User: The target is a bacterial thioredoxin-like fold domain-containing protein.

Target sequence: MPRNPQFEGSVHAPEFPRDSVWLNTAKPISIRELEGKIVLLDFWTYCCINCLHVLPELKTLERKYREELVVLGVHSGKFTTEKETASIASAIDRYEIEHPVINDHDFQVWQSCGIRAWPSFTLNNPMGRIVGTHSGEGI

Starting binder: RRRRRRRRDTDRGRRRALRLERLLNRRRPLSPEAARQIMLEVFAILLRRFGGGDDGELRRALERFMAMFDRAA

Folding the sequences together gives this model.
Amino acid sequence: MPRNPQFEGSVHAPEFPRDSVWLNTAKPISIRELEGKIVLLDFWTYCCINCLHVLPELKTLERKYREELVVLGVHSGKFTTEKETASIASAIDRYEIEHPVINDHDFQVWQSCGIRAWPSFTLNNPMGRIVGTHSGEGI
Amino acid sequence: RRRRRRRRDTDRGRRRALRLERLLNRRRPLSPEAARQIMLEVFAILLRRFGGGDDGELRRALERFMAMFDRAA
Repeated sequence: MPRNPQFEGSVHAPEFPRDSVWLNTAKPISIRELEGKIVLLDFWTYCCINCLHVLPELKTLERKYREELVVLGVHSGKFTTEKETASIASAIDRYEIEHPVINDHDFQVWQSCGIRAWPSFTLNNPMGRIVGTHSGEGI
Repeated sequence: RRRRRRRRDTDRGRRRALRLERLLNRRRPLSPEAARQIMLEVFAILLRRFGGGDDGELRRALERFMAMFDRAA
């Protein structure tokens, strides 16, 4: 029996805030320009050990699907120091993150995606719709 | 003093620029079946790593995902 389209996963991914600070990329990234790609948002903060444990898996997936999968880090900093762009840049270098990262210091992306805990992720299909979500505390 | 051994660009900076170009290049759209398979793999890997649920919980989460994907296409 087909499901009603307004069920979970039918929601279009919201655009990133216009004035956001991005790292690891030459220019800000929009959800619209990622249409045609599978998009994974990885919500992390660098003091979060469980968040760091996912990074090797992300590297493997990015290499395997380098043309199909776009990974974007959403750094929603837990502590004041973690909200500073320079501190995030140091963590990016330390953990050799190669995908773009947005500094979500005011939790706008976090709130827009309904995130509740670290680690979390959202997964968008090639049409820009959120089809998979996980927040922190198990399935 | 001139840094003779220093490359004009760092290898890290060059890789980042090339990666961004590839990520932003338009390509022929993924077939629905290919997209489905990749997203299932990604979702299952991340849920198993972080989900902490038993096999039944993982199976139900994957079933919900597949239902949403099949409808949203």

Advisor: All structures and outcomes here are computed, with each effect judged by a prediction model's score for the interface and nothing measured in a lab.

User: The binder's A35, in helix 2, rests against the target's P126. What does A35→F do?

Advisor: This mutant is inferior by the score, so the starting design stays. The ring reaches the target's I38 and N125 as well as P126, but the binder shifts. Some contacts form elsewhere, while others disappear, including the salt bridge from binder R16 to target D93. The ring is probably too bulky for this spot.

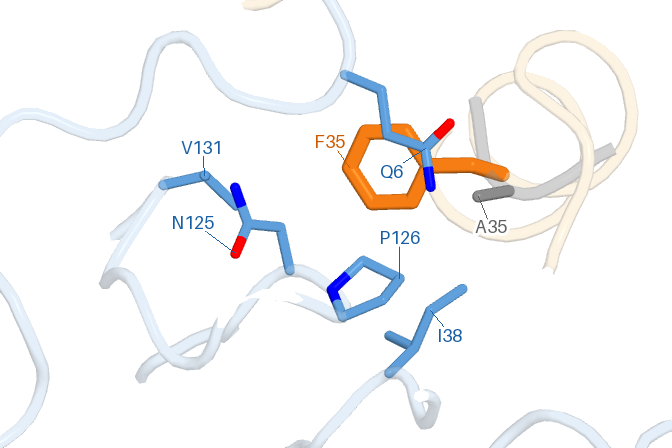
A35→F beside target I38, N125 and P126, with the old side chain in gray, the new one in orange and target residues in blue. Only one of the repeated predictions is pictured each time, with dashes for its possible hydrogen bonds; the text counts only contacts that most of the models share.

User: Binder G51, in helix 2, only grazes the target's H134, G138 and I139. How does G51→D fare?

Advisor: It is level by the score and is not kept. The aspartate hydrogen-bonds to target H134, but that gain may be offset by the cost of moving a charge partly out of water.

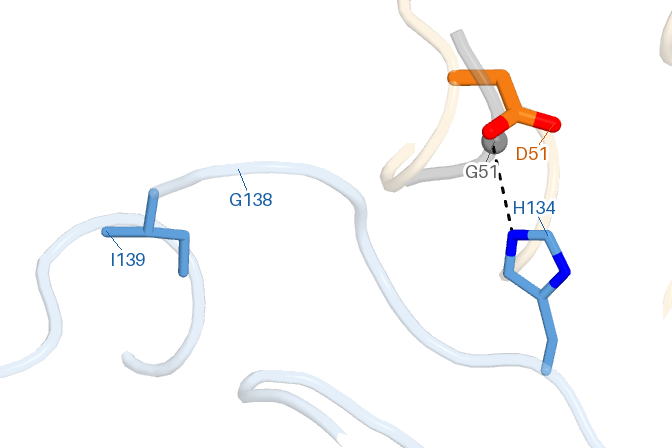
G51→D with target H134, G138 and I139.

User: Binder R7, in helix 1, has no lasting contact with the target. What about R7→E?

Advisor: The score is essentially unchanged, and R7 stays. Glutamate finds no partner either, which likely explains why reversing the charge matters so little.

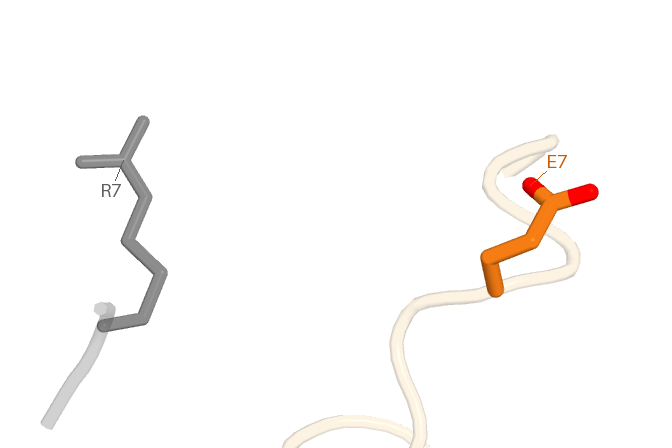
R7→E, with the old binder overlaid on the new pose and no target residue near enough to draw.

User: Binder L47, in helix 2, lies against target F121 and H134, while R71, in helix 3, has no regular partner. What happens with L47→V and R71→F together?

Advisor: The pair ties with the starting design, and neither is retained. Valine still reaches F121 and H134, and the new phenylalanine meets target Q6. A shorter hydrophobic residue seems workable at 47, though the mutations could mask each other.

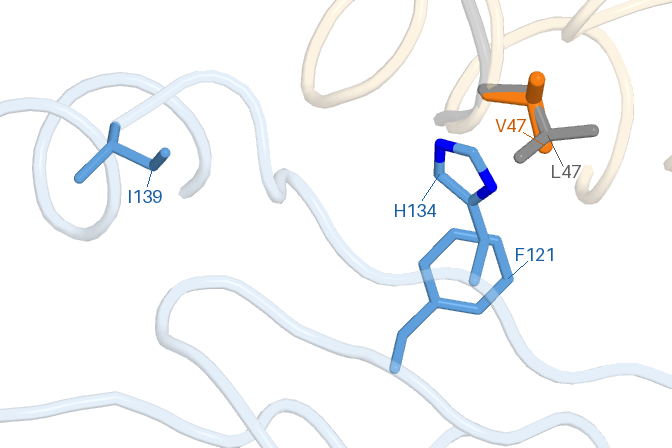
L47→V near target F121, H134 and I139.

User: Binder F43, in helix 2, covers target F121, L123 and G132. How does F43→L compare?

Advisor: It is comparable by the score, so F43 remains. Leucine loses G132 but keeps F121 and L123, suggesting that this patch needs a greasy side chain but not necessarily a ring.

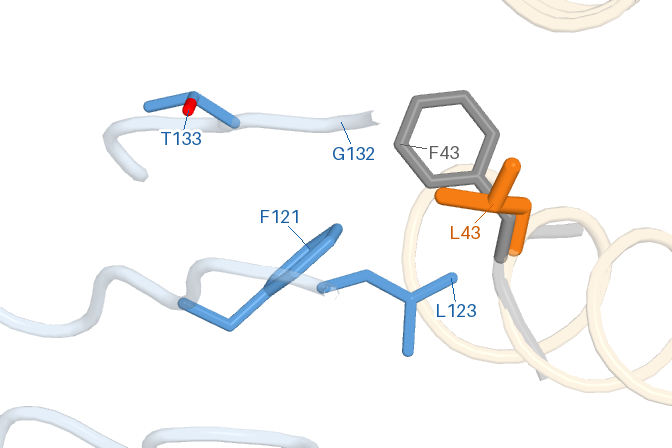
F43→L with target F121, L123 and G132.

User: Binder L20, in helix 1, sits against target P100. What comes of L20→I?

Advisor: This mutant is superior by the score and becomes the best design so far. Isoleucine keeps P100 and adds target T25. Binder R27 also gains a hydrogen bond to the backbone of target E35, although binder L24 leaves target E33 and binder D9 nears the like-charged target D93. Branching closer to the backbone may fit this surface more snugly.

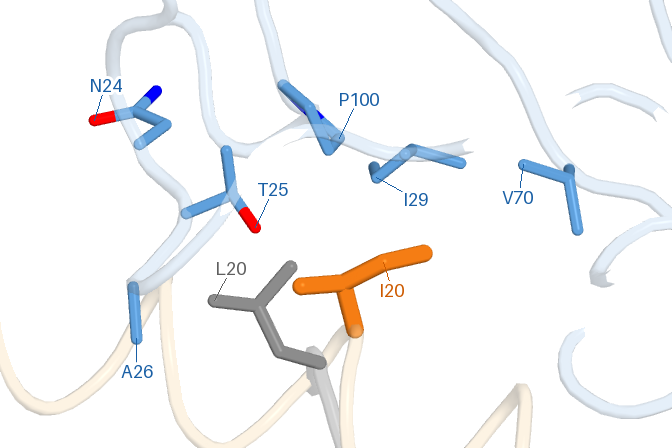
L20→I near target T25 and P100.

User: Binder M39, in helix 2, contacts target I38, L123 and N125. What does M39→A do?

Advisor: By the score it is superior, and it joins L20→I in the best design so far. Alanine merely brushes L123, but binder V42 now reaches target L40 and L69. Removing the long methionine may let the helix settle closer to these hydrophobic residues.

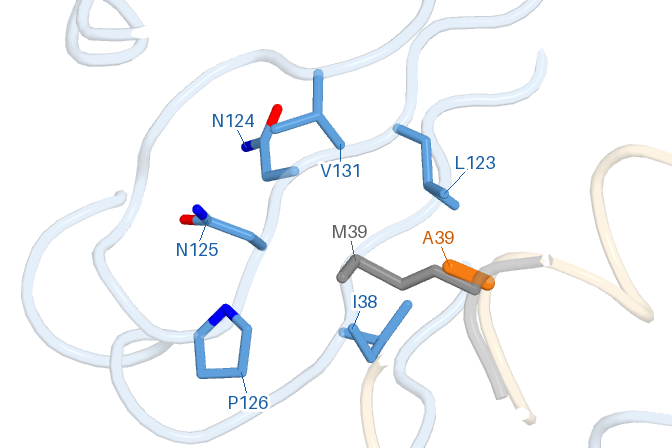
M39→A with target I38, L123 and N125.

User: In this design, binder A35 touches target I38 and P126. What does A35→F do here?

Advisor: The result is inferior by the score, and alanine stays. The ring adds target N125, but binder V42 loses target L69 and binder A61 loses target I139. Both tests suggest that a bulky residue here disturbs the fit elsewhere.

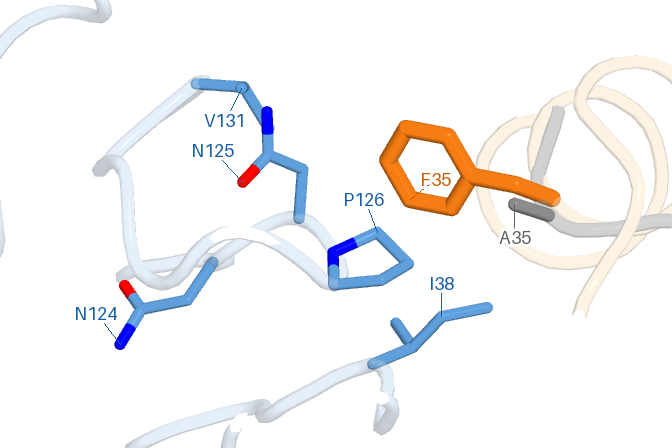
A35→F, in the design carrying L20→I and M39→A, near target I38, N125 and P126.

User: Binder R26, in the loop after helix 1, lies against target E67, forms a salt bridge with it, and has a backbone hydrogen bond to target K37. What about R26→H?

Advisor: The score hardly moves, and arginine is retained. Histidine keeps the K37 bond and stays against E67, hydrogen-bonding to it. That polar contact apparently substitutes for the salt bridge.

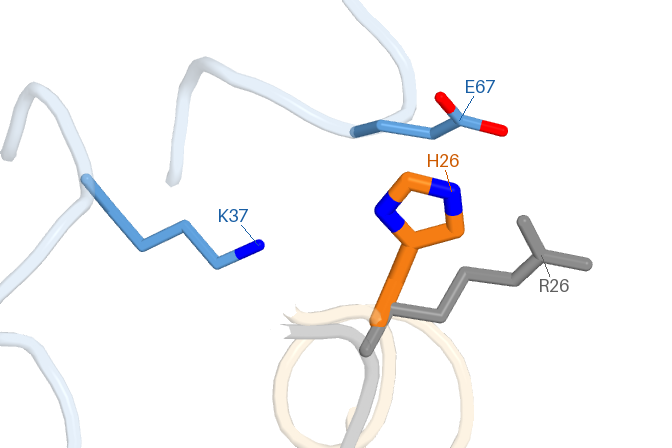
R26→H with target K37 and E67.

User: The binder's I38, in helix 2, nestles against the target's own I38, Y65 and E68. How does I38→V fare?

Advisor: It is on a par with the best design so far and is set aside. Valine keeps those partners and adds target L69, so a slightly smaller hydrophobic residue seems sufficient.

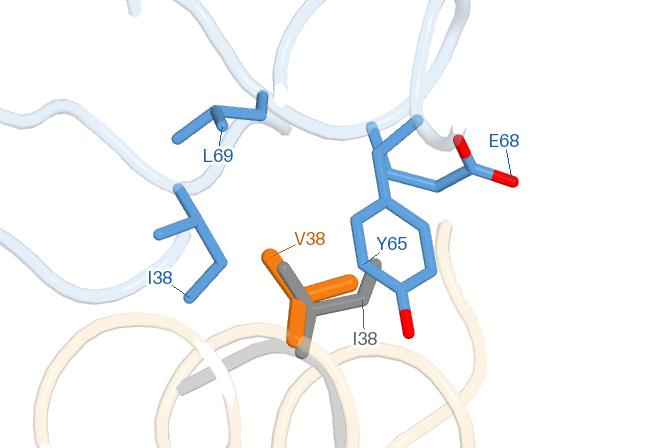
Binder I38→V among target I38, Y65, E68 and L69.

User: Binder E41, in helix 2, touches target L61 and Y65, hydrogen-bonds to Y65 and forms a salt bridge with target K64. What follows from E41→I?

Advisor: The two designs are even by the score, so E41 stays. Isoleucine keeps only its nonpolar contact with Y65. Binder V42 trades target L40 and L69 for Y65, and binder L46 gains target L61. The rearranged packing may compensate for the lost polar bonds.

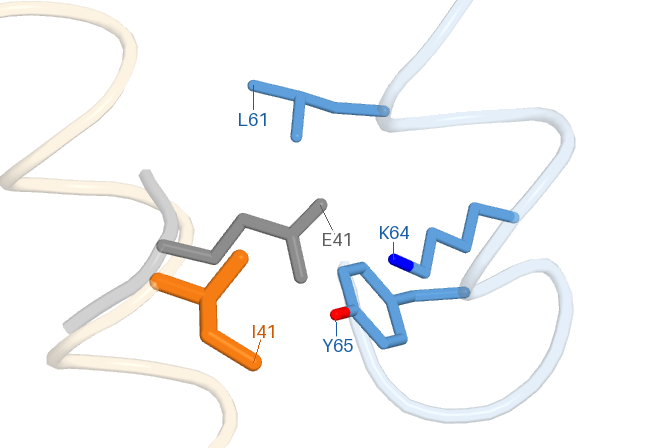
E41→I with target L61, K64 and Y65.

User: Back at binder I38, which meets target I38, Y65 and E68, what does I38→S do?

Advisor: Serine is inferior by the score and is dropped. It still touches Y65 and E68 but loses the target's I38, and the binder's loop loses contacts with target E67. A small polar side chain probably leaves this hydrophobic spot poorly covered.

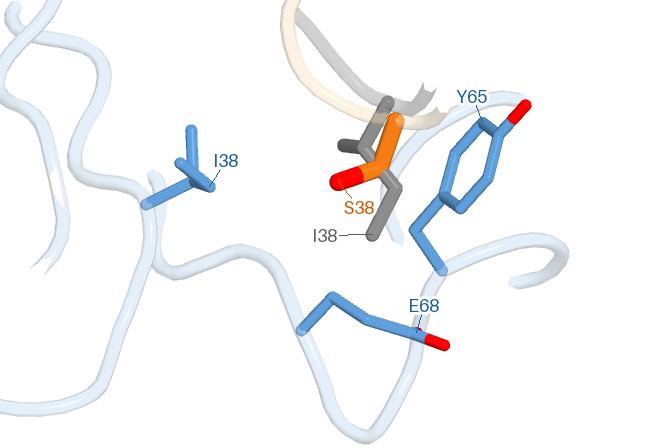
Binder I38→S near target I38, Y65 and E68.

User: Binder R19, in helix 1, now just skims target E62 and E98. How about R19→K?

Advisor: There is no real difference in the score, and R19 remains. Lysine forms a salt bridge with E98, but such pairs often add little when water can compete for both charges.

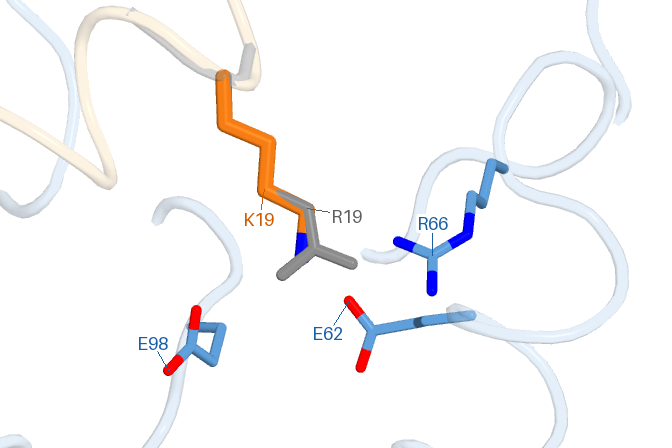
R19→K with target E62, R66 and E98.

User: What if binder I38, against target I38, Y65 and E68, takes the mutation I38→M?

Advisor: This mutant matches the best design so far and is not adopted. Methionine keeps the same partners. Taken with valine and serine, it suggests that hydrophobic coverage matters more here than exact shape.

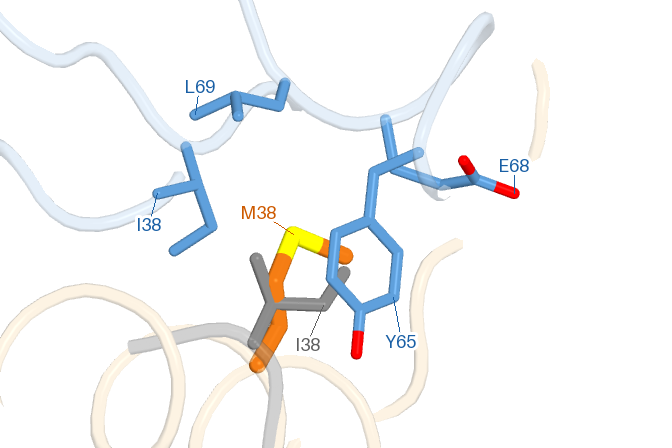
Binder I38→M among target I38, Y65, E68 and L69.

User: Binder M68, in helix 3, makes only glancing contact with target G9 and V131. What does M68→D do?

Advisor: It is neutral by the score, so methionine stays. Aspartate only grazes V131, and the position is probably exposed enough to tolerate a charge.

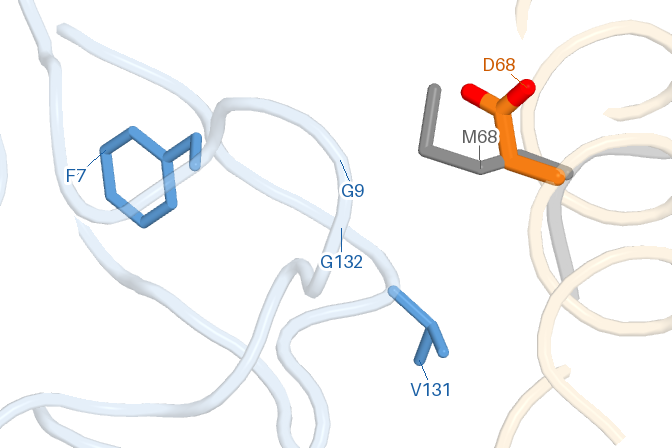
M68→D near target G9 and V131.

User: And M68→Q, replacing that same light contact with target G9 and V131?

Advisor: Glutamine is also equivalent by the score and is not kept. It sits more firmly against V131, yet the similar results for all three residues suggest that little depends on this side chain.

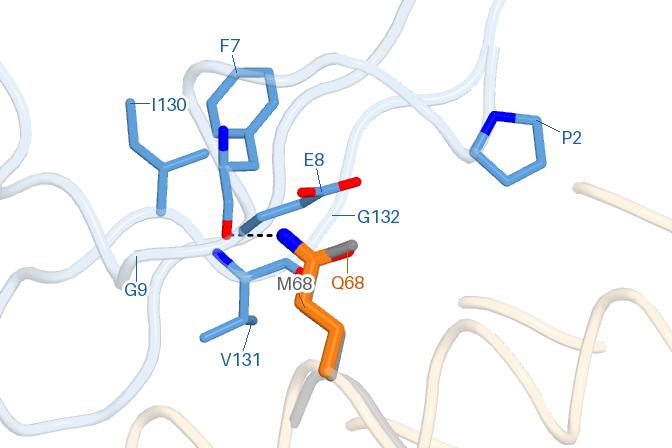
M68→Q near target F7, G9 and V131.

User: Binder R12, in helix 1, has no consistent target contact, while F50, in helix 2, touches target N50, V54, P119 and H134. What about R12→G with F50→L?

Advisor: Together they leave the score about where it was, and neither is carried forward. Glycine makes no contact. Leucine keeps V54 and P119 and exchanges N50 and H134 for target F121. The ring appears dispensable, though neither mutation is tested alone.

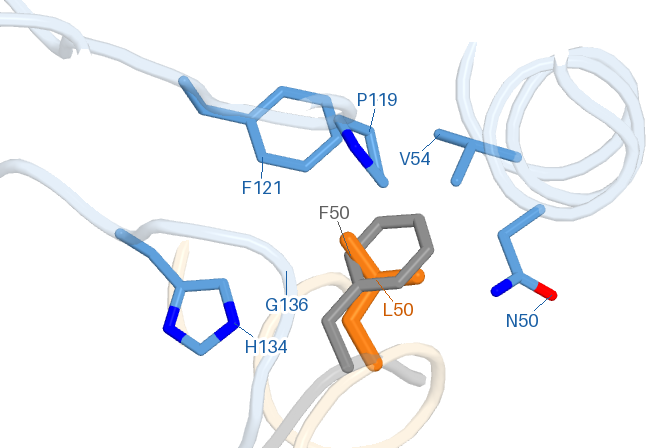
F50→L with target V54, P119, F121 and H134.

User: Binder E41 pairs with target K64 and touches L61 and Y65, and binder F50 meets target N50, V54, P119 and H134. How do E41→D and F50→I fare together?

Advisor: The combination is superior by the score and becomes the best design so far. Aspartate loses L61 but keeps the K64 salt bridge and the Y65 hydrogen bond. Isoleucine lies against P119, F121 and H134, and its backbone hydrogen-bonds to that of target G138. Binder L46, L47 and R49 gain contacts with target L58, F121 and E57, respectively. The smaller side chains may let helix 2 sit closer, but the credit cannot be assigned to either alone.

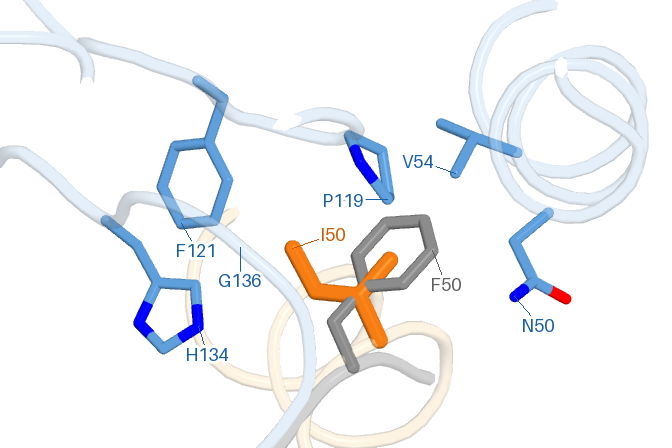
F50→I with target P119, F121 and H134.

User: Binder R7 still has no stable partner on the target. What does R7→E do in this design?

Advisor: Again the score is much the same, and R7 stays. Glutamate remains out of contact. Binder G51 loses backbone hydrogen bonds to target G138 and I139, and binder L24 gains target I29, but the contacts at position 7 do not explain these changes.

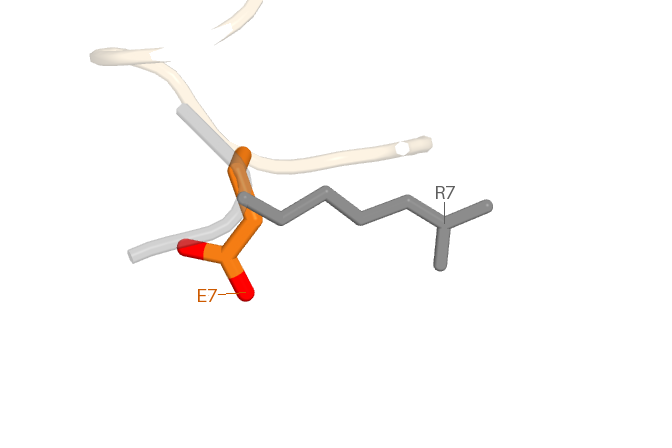
R7→E, with no target residue close enough to show.

User: Which design is best overall, and what does this target want from a binder?

Advisor: The best carries L20→I, M39→A, E41→D and F50→I. It is far superior to the start by the score, and its interface is predicted with confidence.

Final binder: RRRRRRRRDTDRGRRRALRIERLLNRRRPLSPEAARQIALDVFAILLRRIGGGDDGELRRALERFMAMFDRAA

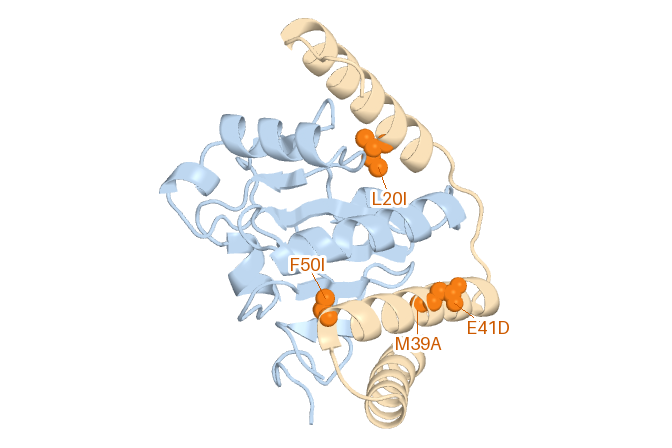
The final complex, with the target in pale blue, the binder in pale orange and side chains that differ from the start as orange spheres.

The predictions favor a hydrophobic face on helix 2, where binder positions 38, 42, 43, 46, 47 and 50 cover a surface that includes target I38, L40, L61, F121 and L123. Position 38 accepts isoleucine, valine or methionine, and 43 accepts phenylalanine or leucine. Alanine is favored at 35 and 39, as is isoleucine at 20, against target T25 and P100. Isoleucine at 50 is favored together with aspartate at 41.

Around this core, the modelled salt bridges join binder D41 to target K64, and binder R16, R26, R28 and R49 to the target's acidic residues. Those at 26 and 41 appear replaceable, and adding a polar bond at 19 or 51 brings no predicted gain. Positions 7 and 68 tolerate changes of charge. The predictions argue against a bulky ring at 35 and a small polar residue at 38.